The target was an ASCH domain-containing protein from Thermoactinomycetaceae.

Target sequence: MKQSTRFDEKEYILISLKPQFYELIMAGKKKHEFRNRFPNKKINAFIYVTKPIGAIKALLELDEPIWEPKDLVGHEGVGVQEFIHGQKPGRMALPIKNIHPLKKEVDLTILKNEFNTSAPQSYIYLHKKPELLNYLLSLV

Starting nanobody (VHH) sequence: EVKLVESGGGLVQPGGSLRLSCAASGSSIRAFIMGWYRQTPGKQRDLVADINPLGDTDYGDSVKGRFTISRDNTKNTVYLQMNSLKPEDTAVYYCYGRLVLGGKYWGQGTQVTVSS

Co-folded model of the target and the binder:
Amino acid sequence: MKQSTRFDEKEYILISLKPQFYELIMAGKKKHEFRNRFPNKKINAFIYVTKPIGAIKALLELDEPIWEPKDLVGHEGVGVQEFIHGQKPGRMALPIKNIHPLKKEVDLTILKNEFNTSAPQSYIYLHKKPELLNYLLSLV
Amino acid sequence: EVKLVESGGGLVQPGGSLRLSCAASGSSIRAFIMGWYRQTPGKQRDLVADINPLGDTDYGDSVKGRFTISRDNTKNTVYLQMNSLKPEDTAVYYCYGRLVLGGKYWGQGTQVTVSS
Repeated sequence: MKQSTRFDEKEYILISLKPQFYELIMAGKKKHEFRNRFPNKKINAFIYVTKPIGAIKALLELDEPIWEPKDLVGHEGVGVQEFIHGQKPGRMALPIKNIHPLKKEVDLTILKNEFNTSAPQSYIYLHKKPELLNYLLSLV
Repeated sequence: EVKLVESGGGLVQPGGSLRLSCAASGSSIRAFIMGWYRQTPGKQRDLVADINPLGDTDYGDSVKGRFTISRDNTKNTVYLQMNSLKPEDTAVYYCYGRLVLGGKYWGQGTQVTVSS
């Protein structure tokens, strides 16, 4: 099924991620994102990879947050053991269900000049930026 | 919301050329799939050409090799260069735009007539 009728039922955000963690996700070594403040629901997250990359590179489909350390027991990946033992700064674990590299990355210049959007400090709801959201979706 | 206004239609001899323009206002077309359809009386609208945000194009079989679609996002405009025109190309040409999330937008159409 192409991305036709259910996009408007999903929440889309833009978040920042450091290059090393982005690479671990793309290599399958990091299977959860860990955050202290994040929407408590399934989220589709476009990833702005911070400098020196400085571009939006992928869409991650994030499953419902896991709050309890015990519920991550038996899972693998970067950060999992720290989360289980309460040593990770994030209060929730966001399982990465699917990874969609963009057909073309969107650099910061385009983001600022064409879409009046800065690199996110935490996360930005993309439903408030429909031109940007539609552009990013056209690249998935 | 985007508003689409076509121009460049008219009467032309067989073998001639025309360039249609579609000026968009209200929103940037950068995120849009833009295109052209044409319609003759009593028939369905047929795809002539479309172009996505990456610049990938698609053409109707009867116009391949003769027509070229292009977009200029800085001018918020889409073009259809029509060469080697035939009487069969006579139709009302509609500019068209759509978004992945959202509606479809149509211009009011411009008449192209290919006749001796």

All structures and outcomes were computed rather than measured, with each effect inferred by comparing predicted interfaces.

## Mutant 1: L54V

For the L54V variant, binding to the target probably improved. In CDR2, Leu54 had rested against target Lys103, Lys104 and Leu139. The shorter valine exchanged Lys103 for Tyr135, perhaps fitting that hydrophobic surface better. In CDR1, Ala31 gained contact with target Glu131, while Ser27 lost its hydrogen bond to it. L54V was carried forward.

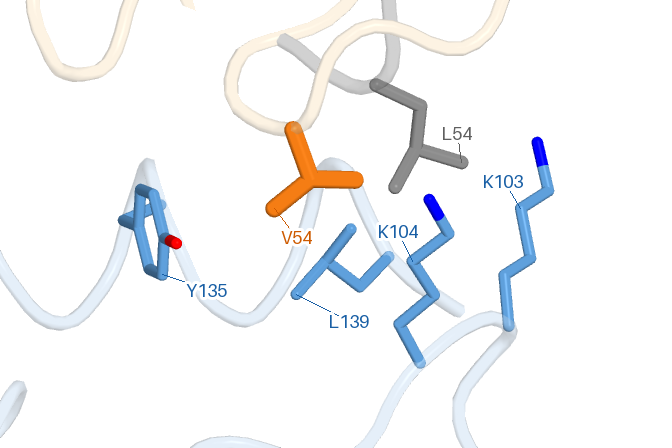
L54V, with the old side chain in gray, the new one in orange, and target Lys103, Lys104, Tyr135 and Leu139 in blue. These views use one predicted model apiece and draw its polar contacts as dashes; some don't hold up in repeat predictions, and the text doesn't count them.

## Mutant 2: A31G

Carrying A31G, the binder was predicted to interact far more weakly than the best design so far. Ala31 had lain against target Glu131, Asn134 and Tyr135, and the mutant could not be placed reliably. Removing the methyl group may have cost packing and loosened CDR1.

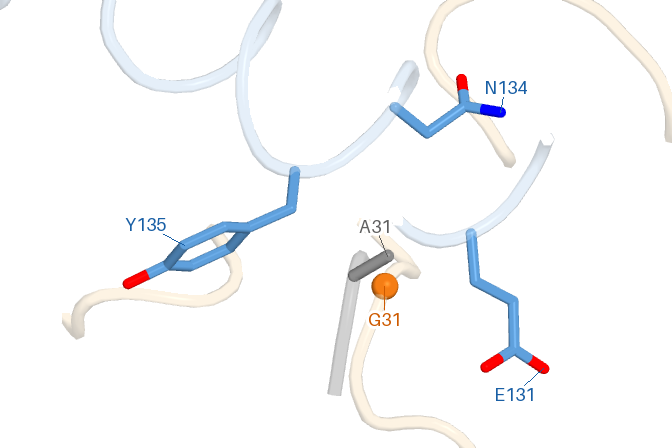
A31G beside target Glu131, Asn134 and Tyr135.

## Mutant 3: P53W

Bearing P53W, the binder was expected to bind much less strongly. Pro53 in CDR2 had contacted target Tyr135 and Ser138. No dependable complex emerged with tryptophan, whose indole may have been too bulky to sit against this helix.

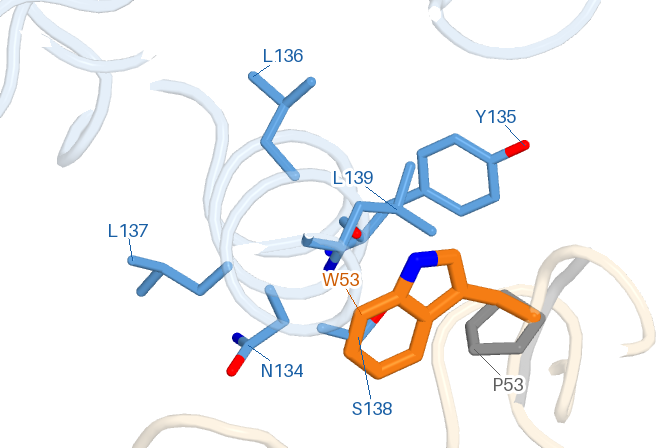
P53W, overlaid on the earlier pose, near target Tyr135, Ser138 and Leu139.

## Mutant 4: L99V/G103Q

For L99V/G103Q, binding probably deteriorated sharply. In CDR3, Leu99 had leaned on target Asn134, whereas Gly103 had no consistent partner. The mutant's position was uncertain, and shorter reach at 99 could not be separated from reduced flexibility at 103 as a cause.

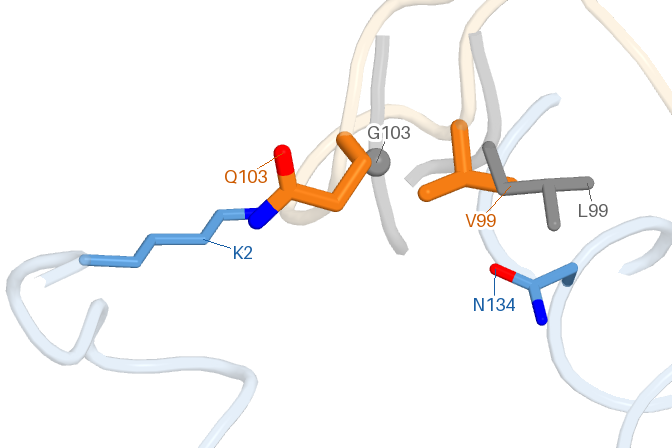
L99V/G103Q, overlaid on the earlier pose, with target Lys2 and Asn134.

## Mutant 5: P53R

With P53R, the modelled interaction was far weaker than that of the best design so far. Proline's packing against target Tyr135 and Ser138 gave way to an ill-defined complex. Arginine and tryptophan differ chemically but are both large, suggesting limited room here.

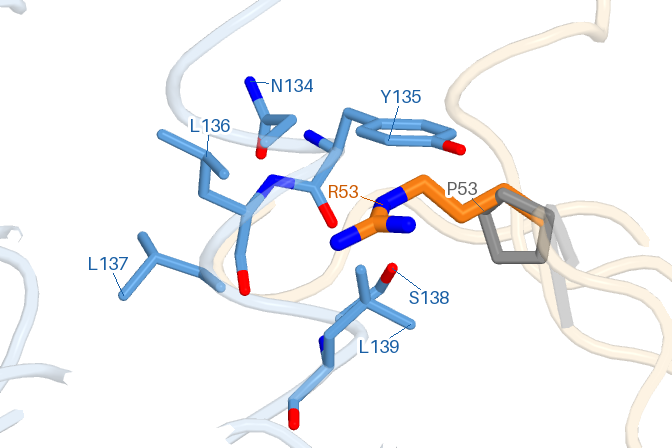
P53R, overlaid on the earlier pose, near target Tyr135 and Ser138.

## Mutant 6: L101Q

Bearing L101Q, the binder was predicted to bind much less strongly. Leu101 in CDR3 had nestled against target Phe7, Leu133 and Leu137, with a backbone hydrogen bond to Asn134. Glutamine, similar in size but polar, yielded no reliable binding mode, suggesting that this patch needed a hydrophobic partner.

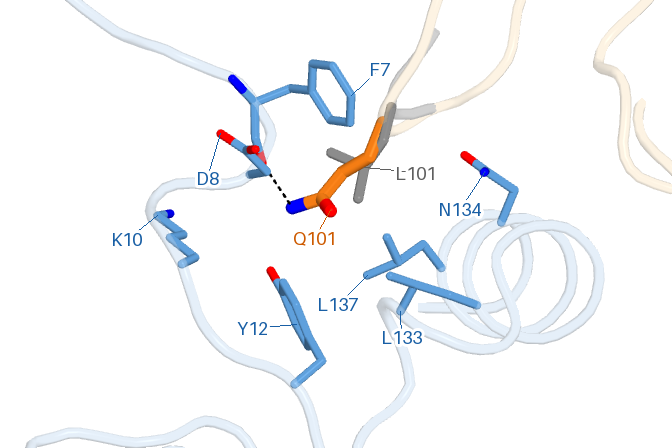
L101Q among target Phe7, Leu133, Asn134 and Leu137.

## Mutant 7: R30Y/V54I/L101D/G102F

For R30Y/V54I/L101D/G102F, binding probably worsened greatly. Arg30 in CDR1 had formed salt bridges with target Glu114 and Glu131, which tyrosine cannot make, and Asp101 brought charge to a hydrophobic contact. The other substitutions enlarged binder Val54 and Gly102, the latter having only grazed target Asn134. The complex was unresolved, and no single substitution could be blamed.

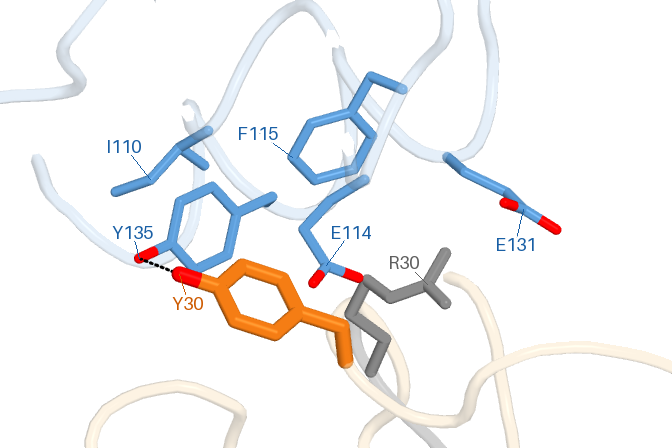
R30Y near target Glu114, Phe115, Glu131 and Tyr135.

## Mutant 8: R30K/K104E

Carrying R30K/K104E, the binder formed a stronger predicted interaction than the best design so far. Lys30 preserved both salt bridges and a hydrogen bond to the backbone of target Glu114, while its packing shifted from Glu114 and Phe115 to Glu131. The binder's own position 104, in CDR3, made no persistent contact before or after. The contacts did not establish which substitution helped, and both were carried forward.

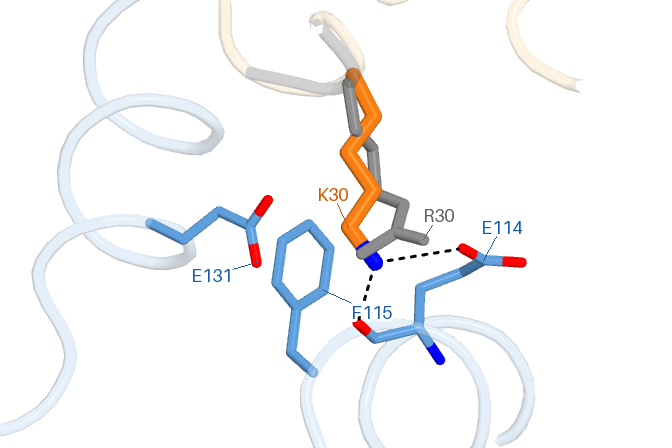
R30K with target Glu114, Phe115 and Glu131.

## Mutant 9: K30T/A31L/L99F/L101I

Bearing K30T/A31L/L99F/L101I, the binder was expected to bind far less strongly. It had no well-defined position on the target. Threonine removed the charge paired with target Glu114 and Glu131, and the larger binder residues at 31 and 99 may have crowded target Asn134. The conservative change at 101 could not be judged separately.

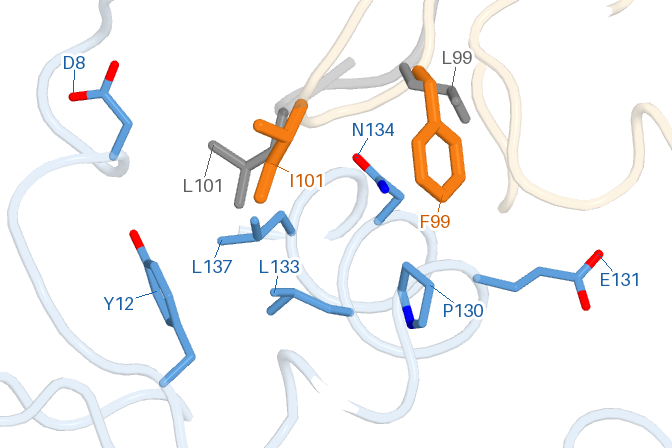
L101I and L99F, overlaid on the earlier pose, near target Leu133, Asn134 and Leu137.

## Mutant 10: K30R/N52T/V54L/L101D

For K30R/N52T/V54L/L101D, binding probably fell steeply. No trustworthy complex was obtained. Binder positions 30 and 54 reverted to their starting residues, and Asn52 in CDR2 had only brushed target Lys103, Ser138 and Leu139. Aspartate at 101, facing hydrophobic residues and target Asp8, was the likeliest cause, although it was not isolated.

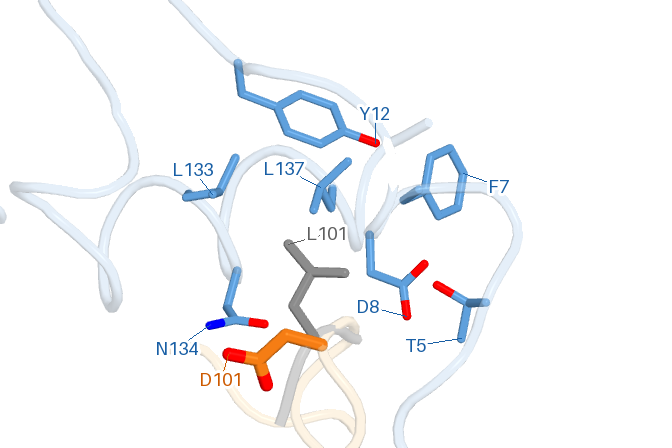
L101D, overlaid on the earlier pose, near target Phe7, Asp8, Leu133 and Leu137.

## Mutant 11: V54A/L99F/L101K/G103L

With V54A/L99F/L101K/G103L, the computed interaction was much weaker than that of the best design so far. The binder's placement was uncertain. Alanine offered less surface to target Lys104, Tyr135 and Leu139, lysine put a charge at the Phe7 patch, and binder positions 99 and 103 gained bulk. Any of these could have contributed.

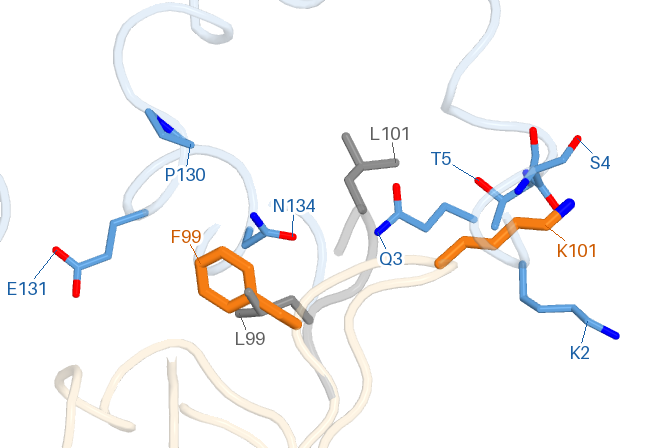
L101K and L99F, overlaid on the earlier pose, with target Gln3, Ser4, Glu131 and Asn134.

## Mutant 12: K30H/A31W/V100W/G103H

Bearing K30H/A31W/V100W/G103H, the binder was predicted to bind far more weakly. Val100 in CDR3 had contacted target Leu137 and Ser138 and made a backbone hydrogen bond to Asn134. The mutant found no convincing arrangement, possibly because the tryptophans crowded the helix and the mostly neutral histidine replaced Lys30 poorly.

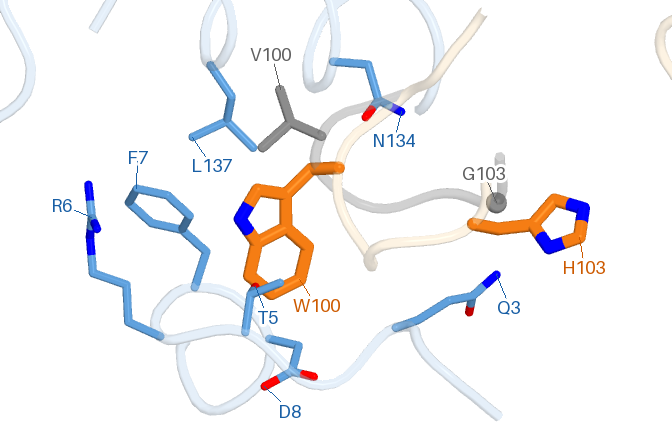
V100W and G103H, overlaid on the earlier pose, near target Gln3, Phe7, Asn134 and Leu137.

## Mutant 13: N52T/P53V/Y96S/L101I

For N52T/P53V/Y96S/L101I, binding probably improved. Val53 retained contact with target Tyr135 and traded Ser138 for Leu139. Ile101 lost target Leu133 but kept Phe7, Asp8, Leu137 and the backbone hydrogen bond to Asn134. Binder Lys30 gained contact with target Phe115, while binder Thr52 and Ser96 had no lasting contacts. Compact hydrophobic residues appeared to suit 53 and 101, although no substitution could be credited alone. All four were carried forward.

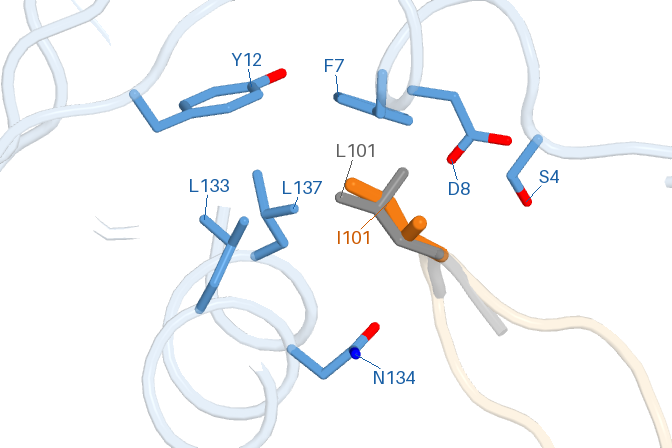
L101I among target Phe7, Asp8, Leu133, Asn134 and Leu137.

## Mutant 14: S28V

Carrying S28V, the binder formed a weaker predicted interaction than the best design so far. Both serine and valine at this CDR1 position only skimmed target Glu131, so the contacts did not explain the loss.

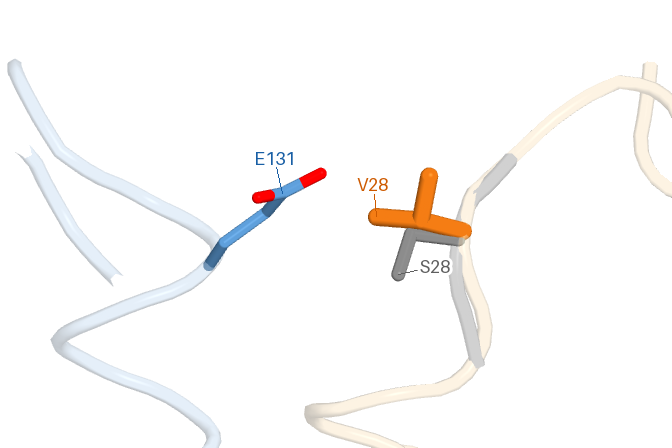
S28V beside target Glu131.

## Mutant 15: I101Y

Bearing I101Y, the binder was expected to bind much less strongly. Tyr101 maintained contact with target Asp8 and Leu137 and the backbone hydrogen bond to Asn134, but lost Phe7. The patch seemed to accommodate a branched aliphatic side chain better than a larger, hydroxyl-bearing ring.

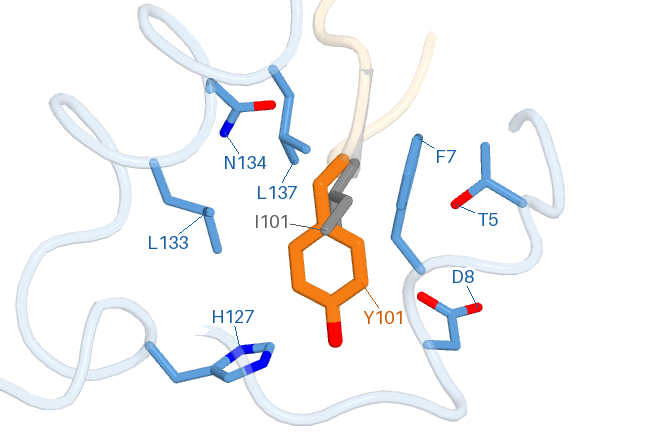
I101Y near target Phe7, Asp8, Asn134 and Leu137.

## Mutant 16: A31Y/L99W/V100Y/I101K

For A31Y/L99W/V100Y/I101K, binding probably deteriorated severely. All four original residues had engaged target Asn134, and the mutant could not be positioned with confidence. Aromatic crowding at the helix, charge at binder position 101, or both may have been responsible.

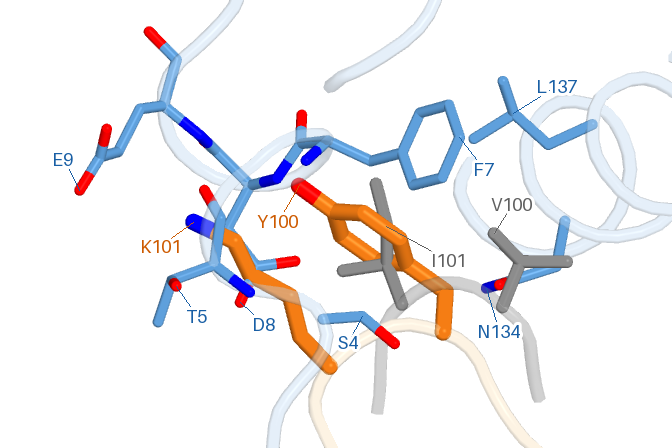
V100Y and I101K, overlaid on the earlier pose, near target Phe7, Asp8, Asn134 and Leu137.

## Mutant 17: K30F/A31L/V53I/L99I

With K30F/A31L/V53I/L99I, the modelled interaction was far weaker than that of the best design so far. No clear binding mode remained. Phenylalanine could not reproduce Lys30's salt bridge to target Glu131, and binder positions 31 and 53 both grew beside target Tyr135. These effects were not separable from the altered branching at 99.

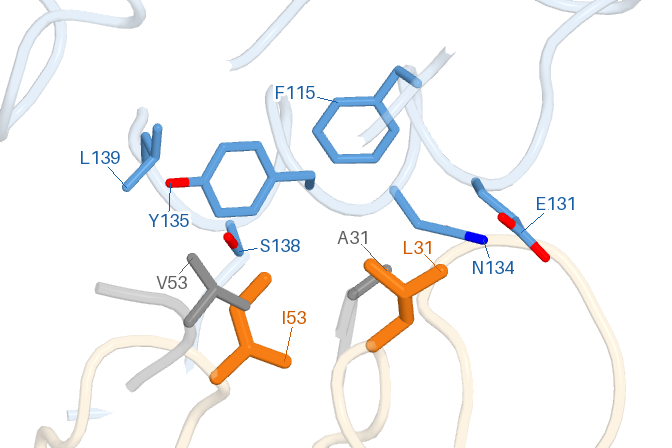
A31L and V53I with target Glu131, Asn134, Tyr135 and Leu139.

## Mutant 18: I33V

Bearing I33V, the binder was predicted to bind with about the same strength. Ile33 in CDR1 had reached target Ser138, whereas valine made no regular contact, suggesting that this interaction contributed little. The substitution was not retained.

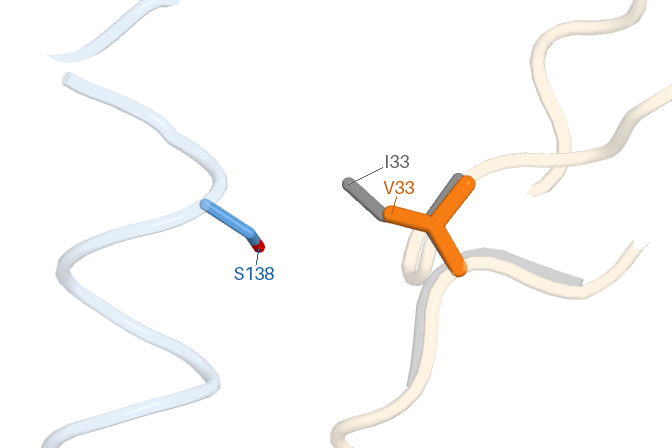
I33V beside target Ser138.

## Final design and target preferences

The best design overall was mutant 13, which carried R30K/N52T/P53V/L54V/Y96S/L101I/K104E relative to the start. Its predicted binding was far better than that of the starting nanobody, although its interface was modelled with only moderate confidence.

Final sequence: EVKLVESGGGLVQPGGSLRLSCAASGSSIKAFIMGWYRQTPGKQRDLVADITVVGDTDYGDSVKGRFTISRDNTKNTVYLQMNSLKPEDTAVYYCSGRLVIGGEYWGQGTQVTVSS

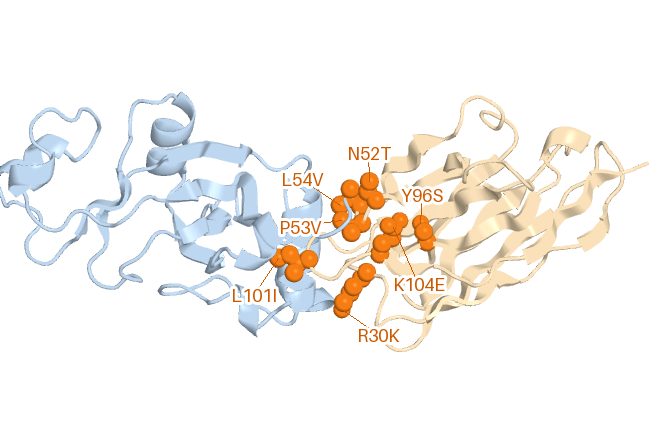
The final complex, with the target in pale blue, the binder in pale orange and side chains that differ from the start as orange spheres.

The predictions favored a binder that brought all three CDRs against the target helix spanning Glu131 to Leu139. In CDR1, this meant a positive residue at 30, near target Glu114 and Glu131, and alanine at 31. In CDR2, compact hydrophobic residues at 53 and 54 covered target Tyr135 and Leu139, while Asp56, which was never varied, formed a salt bridge with target Lys104. In CDR3, Leu99 rested on target Asn134, and aliphatic residues at 100 and 101 covered target Phe7 and Leu137 while making backbone hydrogen bonds to Asn134.

In single substitutions, the predictions disfavored valine at binder position 28, glycine at 31, large residues at 53, and glutamine or tyrosine at 101. Combined substitutions argued less directly against removing the charge at 30, adding charge at 101, or adding bulk at 31, 99 and 100.